Sequence edits in a nanobody designed against a Hymenobacter BLUF domain-containing protein

Target, a BLUF domain-containing protein from Hymenobacter: MLYSLIYTSQATVPLDEESRRLLLAQARSFNTARHLTGVLLHADGHFLQILEGAQEEVEALFDRIQQDPRHEGIRVVVRGPVRRREFPHWGMGFSQLSYPILARLRQLVRHSQAAVDSTRTALSLRDLLQPFVLHAVARE

Starting nanobody (VHH), numbered sequentially along the chain: QVQLQESGGGLVQAGGSLRLSCAASGNTSNIYYMGWYRQAPGKEREFVAAIDIDGYAVYADSVKGRFTISRDNAKNTVYLQMNSLKPEDTAVYYCASRNREYWGQGTQVTVSS

In silico complex, binder last:
């Protein structure tokens, strides 16, 4: 059964270019070995991450992510079974966003959690994120 | 439950070195990160360094190049080698694991000028 988990968090240390490349290389290697896919978005010290895969693998990865000292304030936006992957070709996609875009996404997530069920929130967020992820991956 | 035991603190002159150790015991099967935080008098606890189970290390900018964290997975022990110590490194150093879920009792490091 495919499972998806979306969370937000805040960076605790600056993520310079070298540290970013090493983080992504580690994540892509780990994820490919376990058939995990997803995307990581960053803007002005904030993260939003989407994880997809078998439920036990997503949950194990999230436990490891929660222990990572490079971020804090981890909040799950939505999680649950899904019928298909939204990002099947990426072990971990990455996109650097502008603050106005991140602020809008964060606001959408917060309002949707307060008023609407988690399934609708996850679908809406994926629709908004795909253009940004596709452009970033195409340049690689 | 996880228990963390620090050792290796003490008094040292500026420019000197110390090596801290932290041994983890108890239910250690899901500890992916271990690391160090420090708290100077009147300040909030701050991150120093951490290392994951695969040996990847992360450092605060204030200690990069002077401190080195390492790990012995067979002993569930992490080490913090602190070189070129400065008076501003004076603090109680705490070992932490599982995203600051478990903490040691702390060990005092005092750097005199």
């Amino acid at each position: 059964m495919l499972y998806s988990l979306i969370y937000t968090s805040q960076a605790t240390v600056p993520l310079d270019e070298e540290s970013r490349r090493l983080l992504l290389a580690q994540a892509r290697s780990f994820n490919t070995a376990r058939h995990l896919t997803g995307v990581l978005l960053h803007a002005d010290g904030h993260f939003l991450q989407i994880l997809e895969g078998a439920q036990e693998e997503v949950e194990a990865l999230f436990d490891r992510i929660q222990q990572d000292p490079r971020h804090e304030g981890i909040r799950v936006v939505v999680r649950g079974p899904v019928r298909r992957r939204e990002f099947p070709h990426w072990g971990m996609g990455f996109s650097q966003l502008s603050y106005p875009i991140l602020a809008r996404l964060r606001q959408l997530v917060r309002h949707s959690q307060a008023a609407v069920d988690s399934t609708r929130t996850a679908l809406s967020l994926r629709d908004l994120l795909q253009p940004f992820v596709l452009h970033a991956v195409a340049r690689e | 439950q996880v228990q963390l035991q620090e050792s290796g603190g003490g008094l040292v002159q500026a420019g000197g070195s110390l090596r801290l150790s932290c041994a983890a015991s108890g239910n250690t099967s899901n500890i992916y990160y271990m690391g160090w935080y420090r708290q100077a008098p009147g300040k909030e606890r701050e991150f120093v360094a951490a290392i994951d189970i695969d040996g990847y290390a992360v450092y605060a900018d204030s200690v990069k190049g002077r401190f080195t964290i390492s790990r012995d997975n067979a002993k569930n022990t992490v080490y913090l080698q602190m070189n070129s110590l400065k008076p501003e490194d004076t603090a109680v150093y705490y070992c932490a694991s599982r995203n600051r879920e478990y903490w040691g009792q702390g060990t005092q490091v005092t750097v005199s000028s």

All structures and changes in binding described here were predicted by computation, and none was measured.

Step 1. The binder edits N30R in CDR1 and R98K in CDR3 were together neither favored nor disfavored by the calculation. K98 stayed against target Q67 but lacked the salt bridge from R98 to target D63. R30 formed its own bridge to D63 and preserved a backbone hydrogen bond to Q67, so the loss and gain may have cancelled. The starting design was retained.

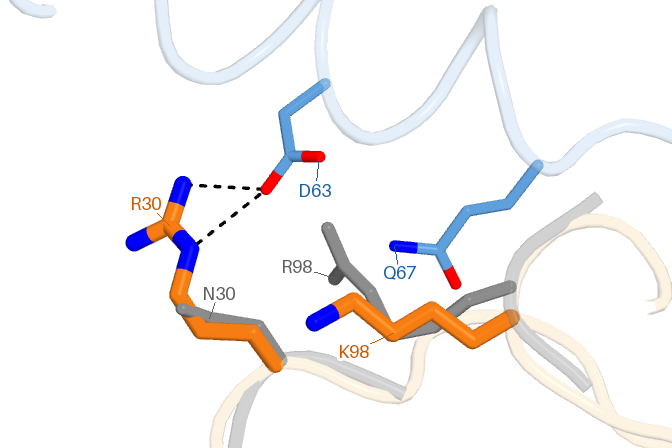
N30R and R98K near target D63 and Q67, with old side chains in gray, new ones in orange and target residues in blue. Throughout, dashed lines are the polar contacts of just the one model drawn; only those that persist from model to model count as bonds in the text.

Step 2. The calculation disfavored N99T with R100L, both in CDR3. Binder N99 had hydrogen-bonded to the backbone of target Q66 and rested against Q66 and Q67, while R100 had only grazed target E72. The variant could not be placed reliably on the target, and neither edit could be singled out as the cause.

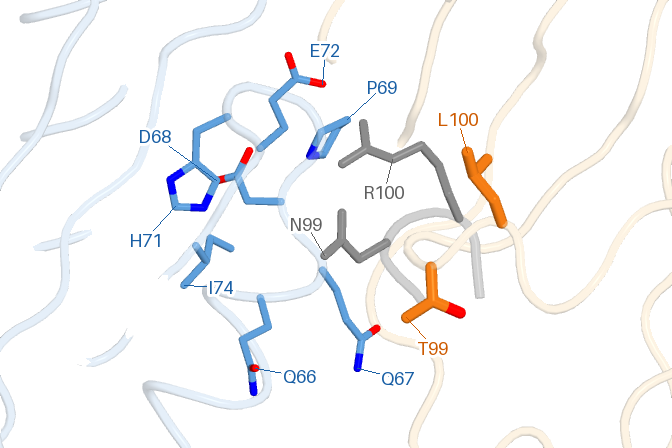
N99T and R100L with target residues including Q66, Q67 and E72.

Step 3. D52L, in CDR2, was disfavored. The aspartate had made a hydrogen bond to target Q26 and a salt bridge with target R64. No dependable binding geometry emerged, but a leucine side chain can supply neither interaction, which probably made it a poor match for this polar site.

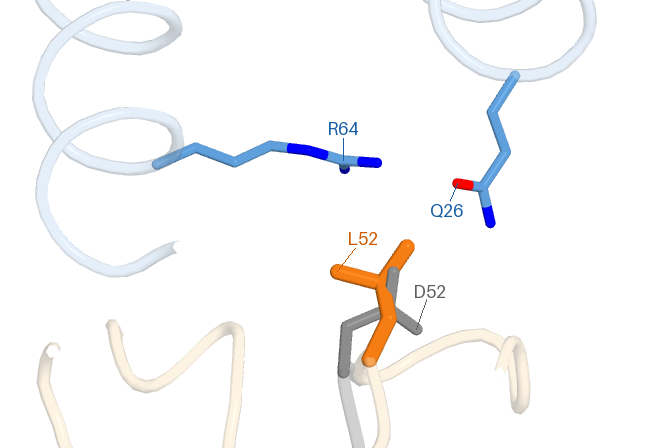
D52L with target Q26 and R64.

Step 4. Combining Y33V in CDR1 with D52Y was disfavored by the calculation. Binder Y33 had lain along target Q67, D68 and P69, with hydrogen bonds to D68 and R70. Valine lacks that reach and the hydroxyl, and tyrosine at position 52 offers no charge to target R64. Either loss could have mattered, although the variant's own contacts were uncertain.

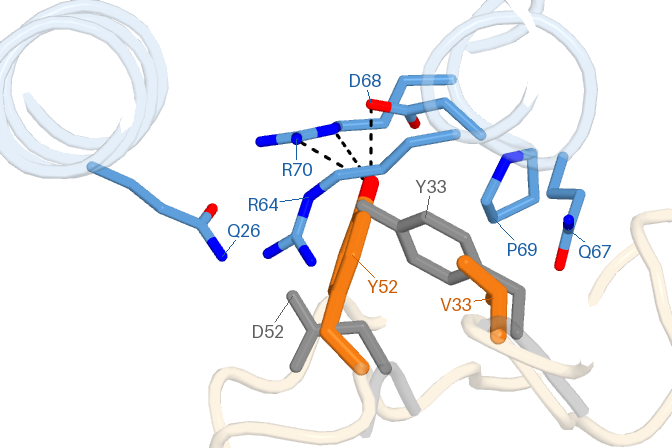
Y33V and D52Y with target Q26, R64 and Q67 through R70.

Step 5. The CDR2 pair D54L and V58F was disfavored, leaving the starting sequence as the best design so far. Binder D54 had formed a salt bridge with target R64, and V58 had touched target R70. Removing the charge was a plausible cause, but the modelled complex was too uncertain to show this.

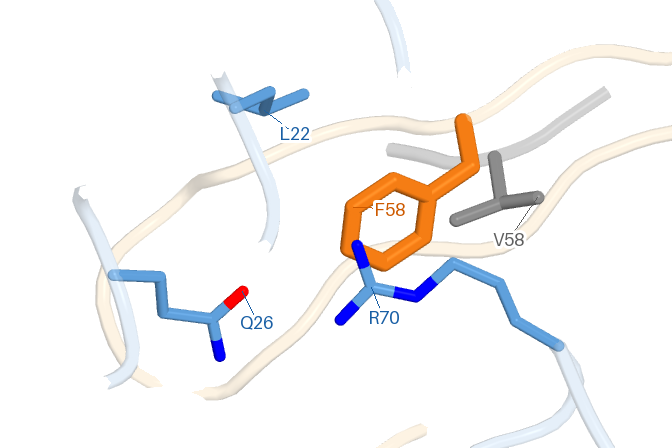
V58F with target L22, Q26 and R70.

Step 6. N30R with V58F was favored by the calculation, and both edits were carried forward. R30 kept the backbone hydrogen bond to target Q67, this time without a salt bridge. The larger F58 covered target P69 as well as R70, while binder F47 and A50 lost contact with P69 and binder Y32 gained contact with target D63. Aromatic rings often sit well against proline, which may explain the gain, though neither edit was tested alone. The result also cast suspicion on D54L in step 5.

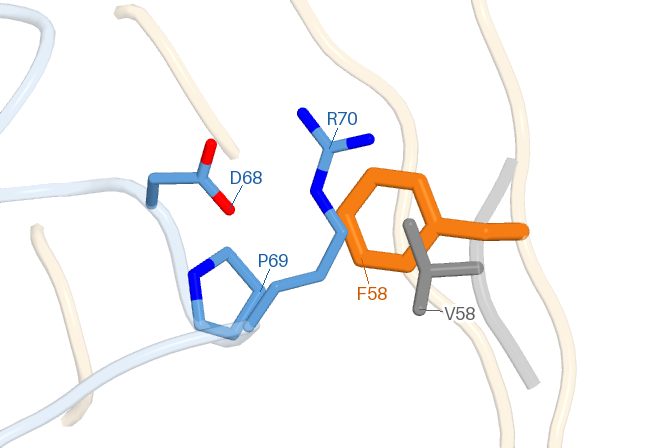
V58F with target D68, P69 and R70.

Step 7. R98K, now made alone, was favored and joined the best design so far. Lysine remained against target Q67 and gave up the arginine's salt bridge with target D63. The contacts did not explain the improvement, but the bridge was evidently dispensable in this background.

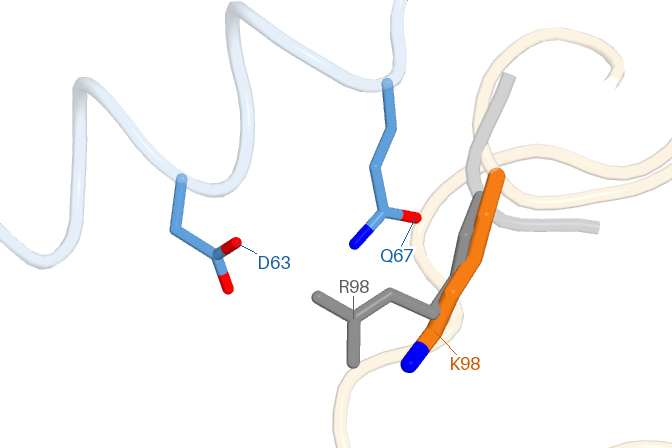
R98K with target D63 and Q67.

Step 8. The calculation strongly disfavored Y33S with N99H. Binder Y33 had covered target Q67, D68 and P69 and hydrogen-bonded to D68, while N99 had hydrogen-bonded to the target backbone at Q66 and H71. Both edits thus altered residues holding the same stretch of the target, and no trustworthy arrangement of the complex was found.

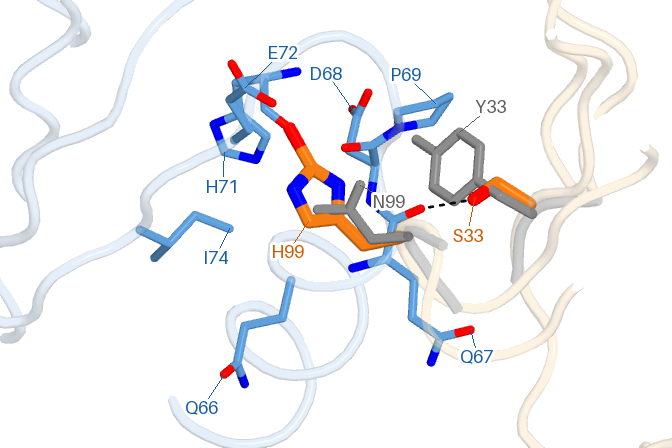
Y33S and N99H with target residues including Q66 through P69 and H71.

Step 9. Y33S on its own was also strongly disfavored, so this edit sufficed for a large penalty without N99H. The binder's placement was again unresolved. Serine retains a hydroxyl, but it was probably too short to reach target D68 or to replace the ring's broad contact with target Q67 through P69.

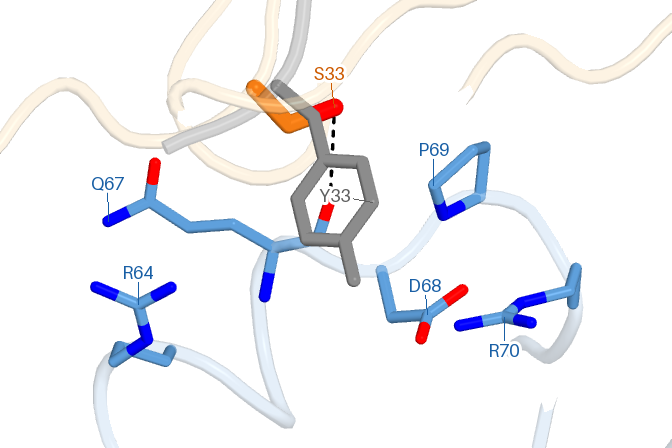
Y33S with target R64 and Q67 through R70.

Step 10. F58Y together with R100L was strongly disfavored by the calculation. Y58 gained a hydrogen bond to target Q26 and stayed on R70, but it left target P69, which binder F47 and A50 touched again. L100 made no persistent contact, whereas R100 had brushed target T12, P69, H71 and E72. Neighboring binder N99 lost its contact with target Q67 and its hydrogen bond to the H71 backbone. These losses apparently outweighed the new hydrogen bond, although the share of each edit was unknown.

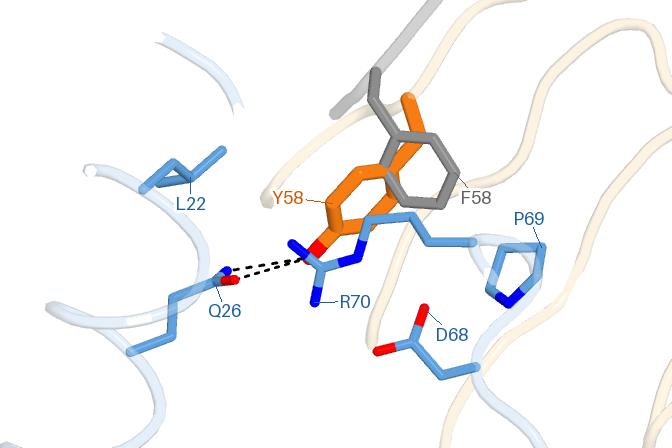
F58Y with target residues including Q26, P69 and R70.

Step 11. Y32S in CDR1, paired with K98Q, was strongly disfavored. The binder's Y32 had rested on D63, R64 and Q67 along a target helix, and K98 had also touched Q67. Loss of the aromatic surface may have been responsible, but the variant had no reliable predicted position and the edits were not separated.

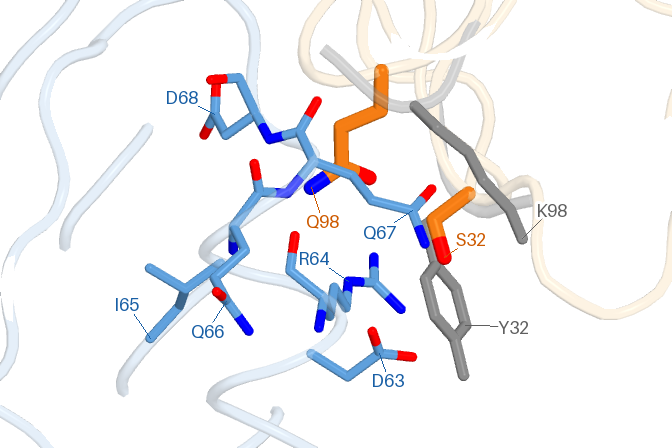
Y32S and K98Q with target D63 through D68, the variant superimposed on the earlier design's pose.

Step 12. The calculation strongly disfavored Y33I. The tyrosine's contacts with target Q67, D68 and P69 gave way to a poorly defined complex. Since both serine and isoleucine fared badly, neither a hydroxyl nor hydrophobic bulk alone seemed to replace a flat ring with a polar tip.

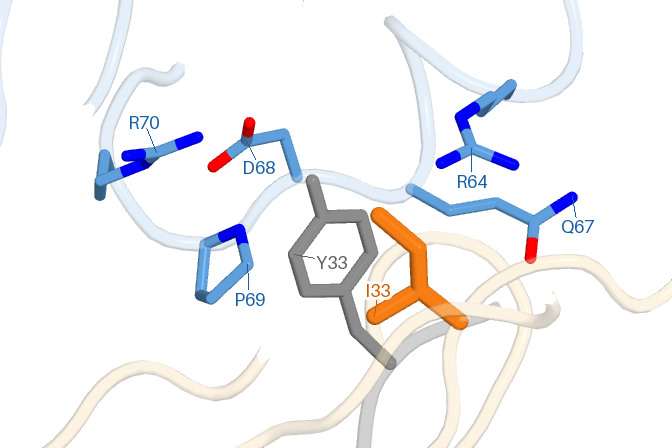
Y33I with target R64 and Q67 through R70.

Step 13. Y56F in CDR2 with R100K was favored, and the pair became part of the best design so far. F56 lay against target Q26 as the tyrosine had, while K100 turned a marginal contact with target E72 into a salt bridge. Binder Y33 gained a hydrogen bond to Q26, and binder D52 lost its bridge to target R64. The new polar interactions may have driven the gain, but neither edit could be credited separately.

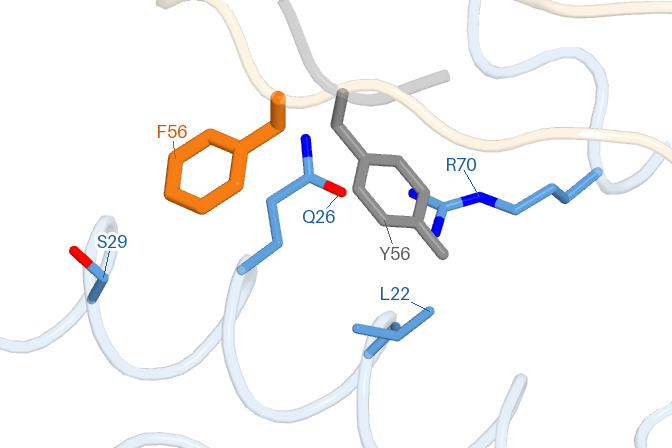
Y56F with target L22, Q26, S29 and R70.

Step 14. The calculation was essentially indifferent to K98G with K100R, and both lysines were kept. R100 maintained the salt bridge with target E72. G98 only skimmed target Q67 through P69, while binder N99 exchanged its hydrogen bond to the backbone of target Q66 for one between its own backbone and that of Q67. This adjustment may have compensated for the missing side chain.

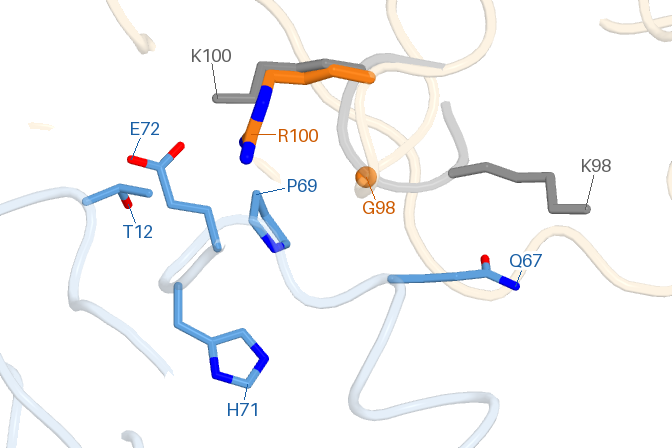
K98G and K100R with target residues including Q67, P69 and E72.

Step 15. F56L was disfavored by the calculation. Leucine still touched target Q26, but the hydrogen bond from binder Y33 to Q26 disappeared. A flat ring at binder position 56 may have supported that glutamine better than a smaller, branched side chain did.

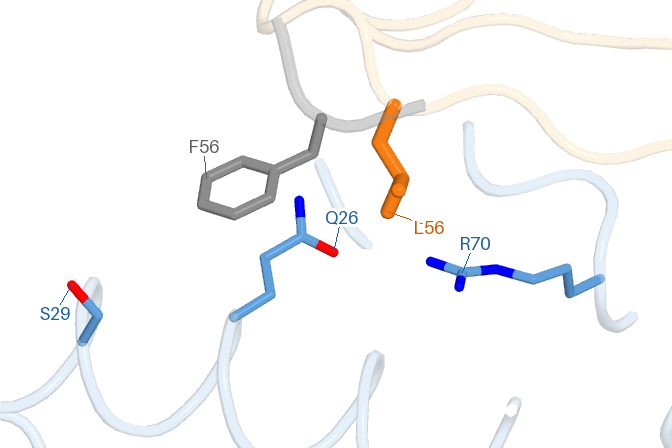
F56L with target Q26, S29 and R70.

Step 16. F56W was favored by the calculation and carried forward. Where phenylalanine had contacted only target Q26, tryptophan spread across L22, A25, Q26 and S29. Its larger ring system spanned successive turns of the target helix and probably buried more nonpolar surface.

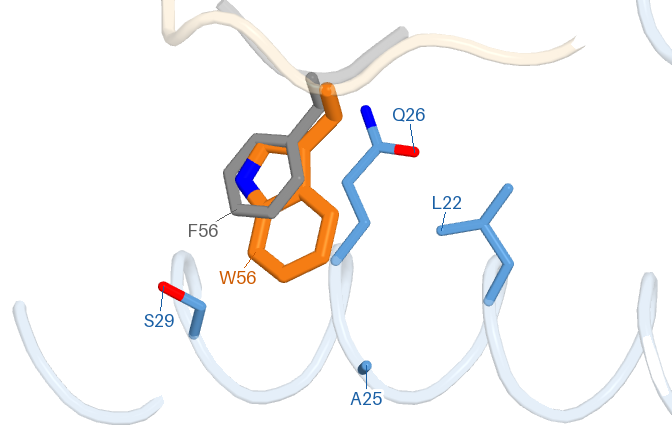
F56W with target L22, A25, Q26 and S29.

Step 17. Y32A with K98Y was disfavored relative to the best design so far. A32 preserved contact with target R64 and Q67, including the backbone hydrogen bond, but no longer reached D63. Y98 touched Q67 as lysine had. Binder Y33 lost its backbone hydrogen bond to Q67, and binder N99 switched from the backbone of target Q66 to that of H71. A ring at position 98 apparently did not make up for the one removed at 32, though either edit could have contributed.

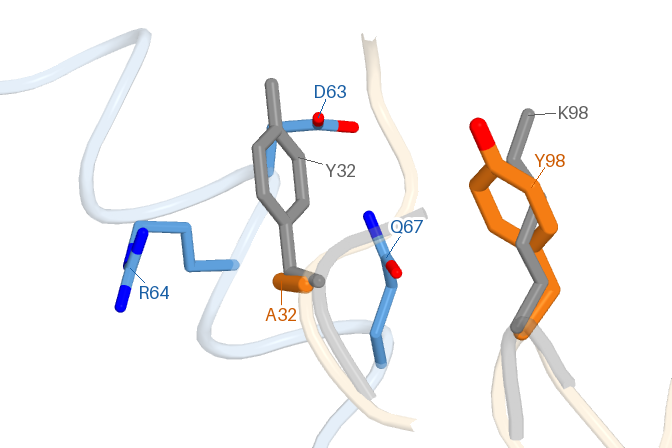
Y32A and K98Y with target D63, R64 and Q67.

Step 18. I53V, in CDR2, made no appreciable difference to the calculation and was not adopted. Both side chains had only glancing contact with target R64, consistent with a position at the edge of the interface.

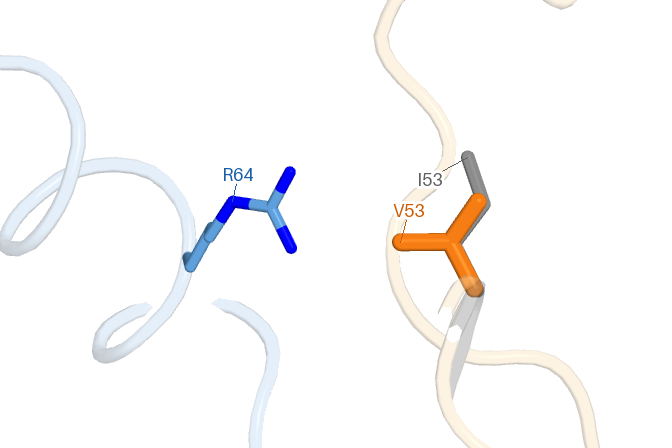
I53V with target R64.

The best design overall came from step 16. It carried N30R, Y56W, V58F, R98K and R100K, and the calculation strongly favored it over the starting design.

Final sequence: QVQLQESGGGLVQAGGSLRLSCAASGNTSRIYYMGWYRQAPGKEREFVAAIDIDGWAFYADSVKGRFTISRDNAKNTVYLQMNSLKPEDTAVYYCASKNKEYWGQGTQVTVSS

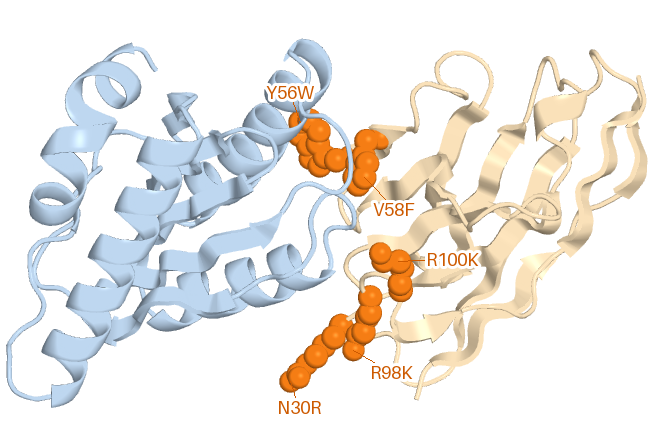
The final complex, with the target in pale blue, the binder in pale orange and side chains that differ from the start as orange spheres.

The final interface was predicted with confidence, and binder D52 again joined D54 in pairing with target R64. In the framework, binder K64 formed a salt bridge with target E18, and binder D61 lay near the like-charged target D16. Neither framework position was tested.

Overall, the predictions favored a binder that laid aromatic side chains over the target's helices and the loop around P69. Tyrosine at binder position 33, against target Q67 through P69, was the clearest preference. Position 56 did best with tryptophan on the target helix from L22 to S29, followed by phenylalanine and then leucine. Evidence from paired edits also supported binder Y32 on target D63, R64 and Q67, and binder F58 on target P69 and R70.

Around these rings, the predictions favored aspartate at binder position 52 facing target Q26 and R64. Less directly, they supported binder D54 beside it, N99 against the target backbone, and lysine or arginine at position 100 near target E72. Lysine was preferred to arginine at binder position 98, while position 30 contacted the target through a backbone hydrogen bond. The changes to avoid were those found in disfavored designs, chiefly small or aliphatic replacements for the interface rings, leucine in place of the charges at 52, 54 or 100, and threonine or histidine at 99.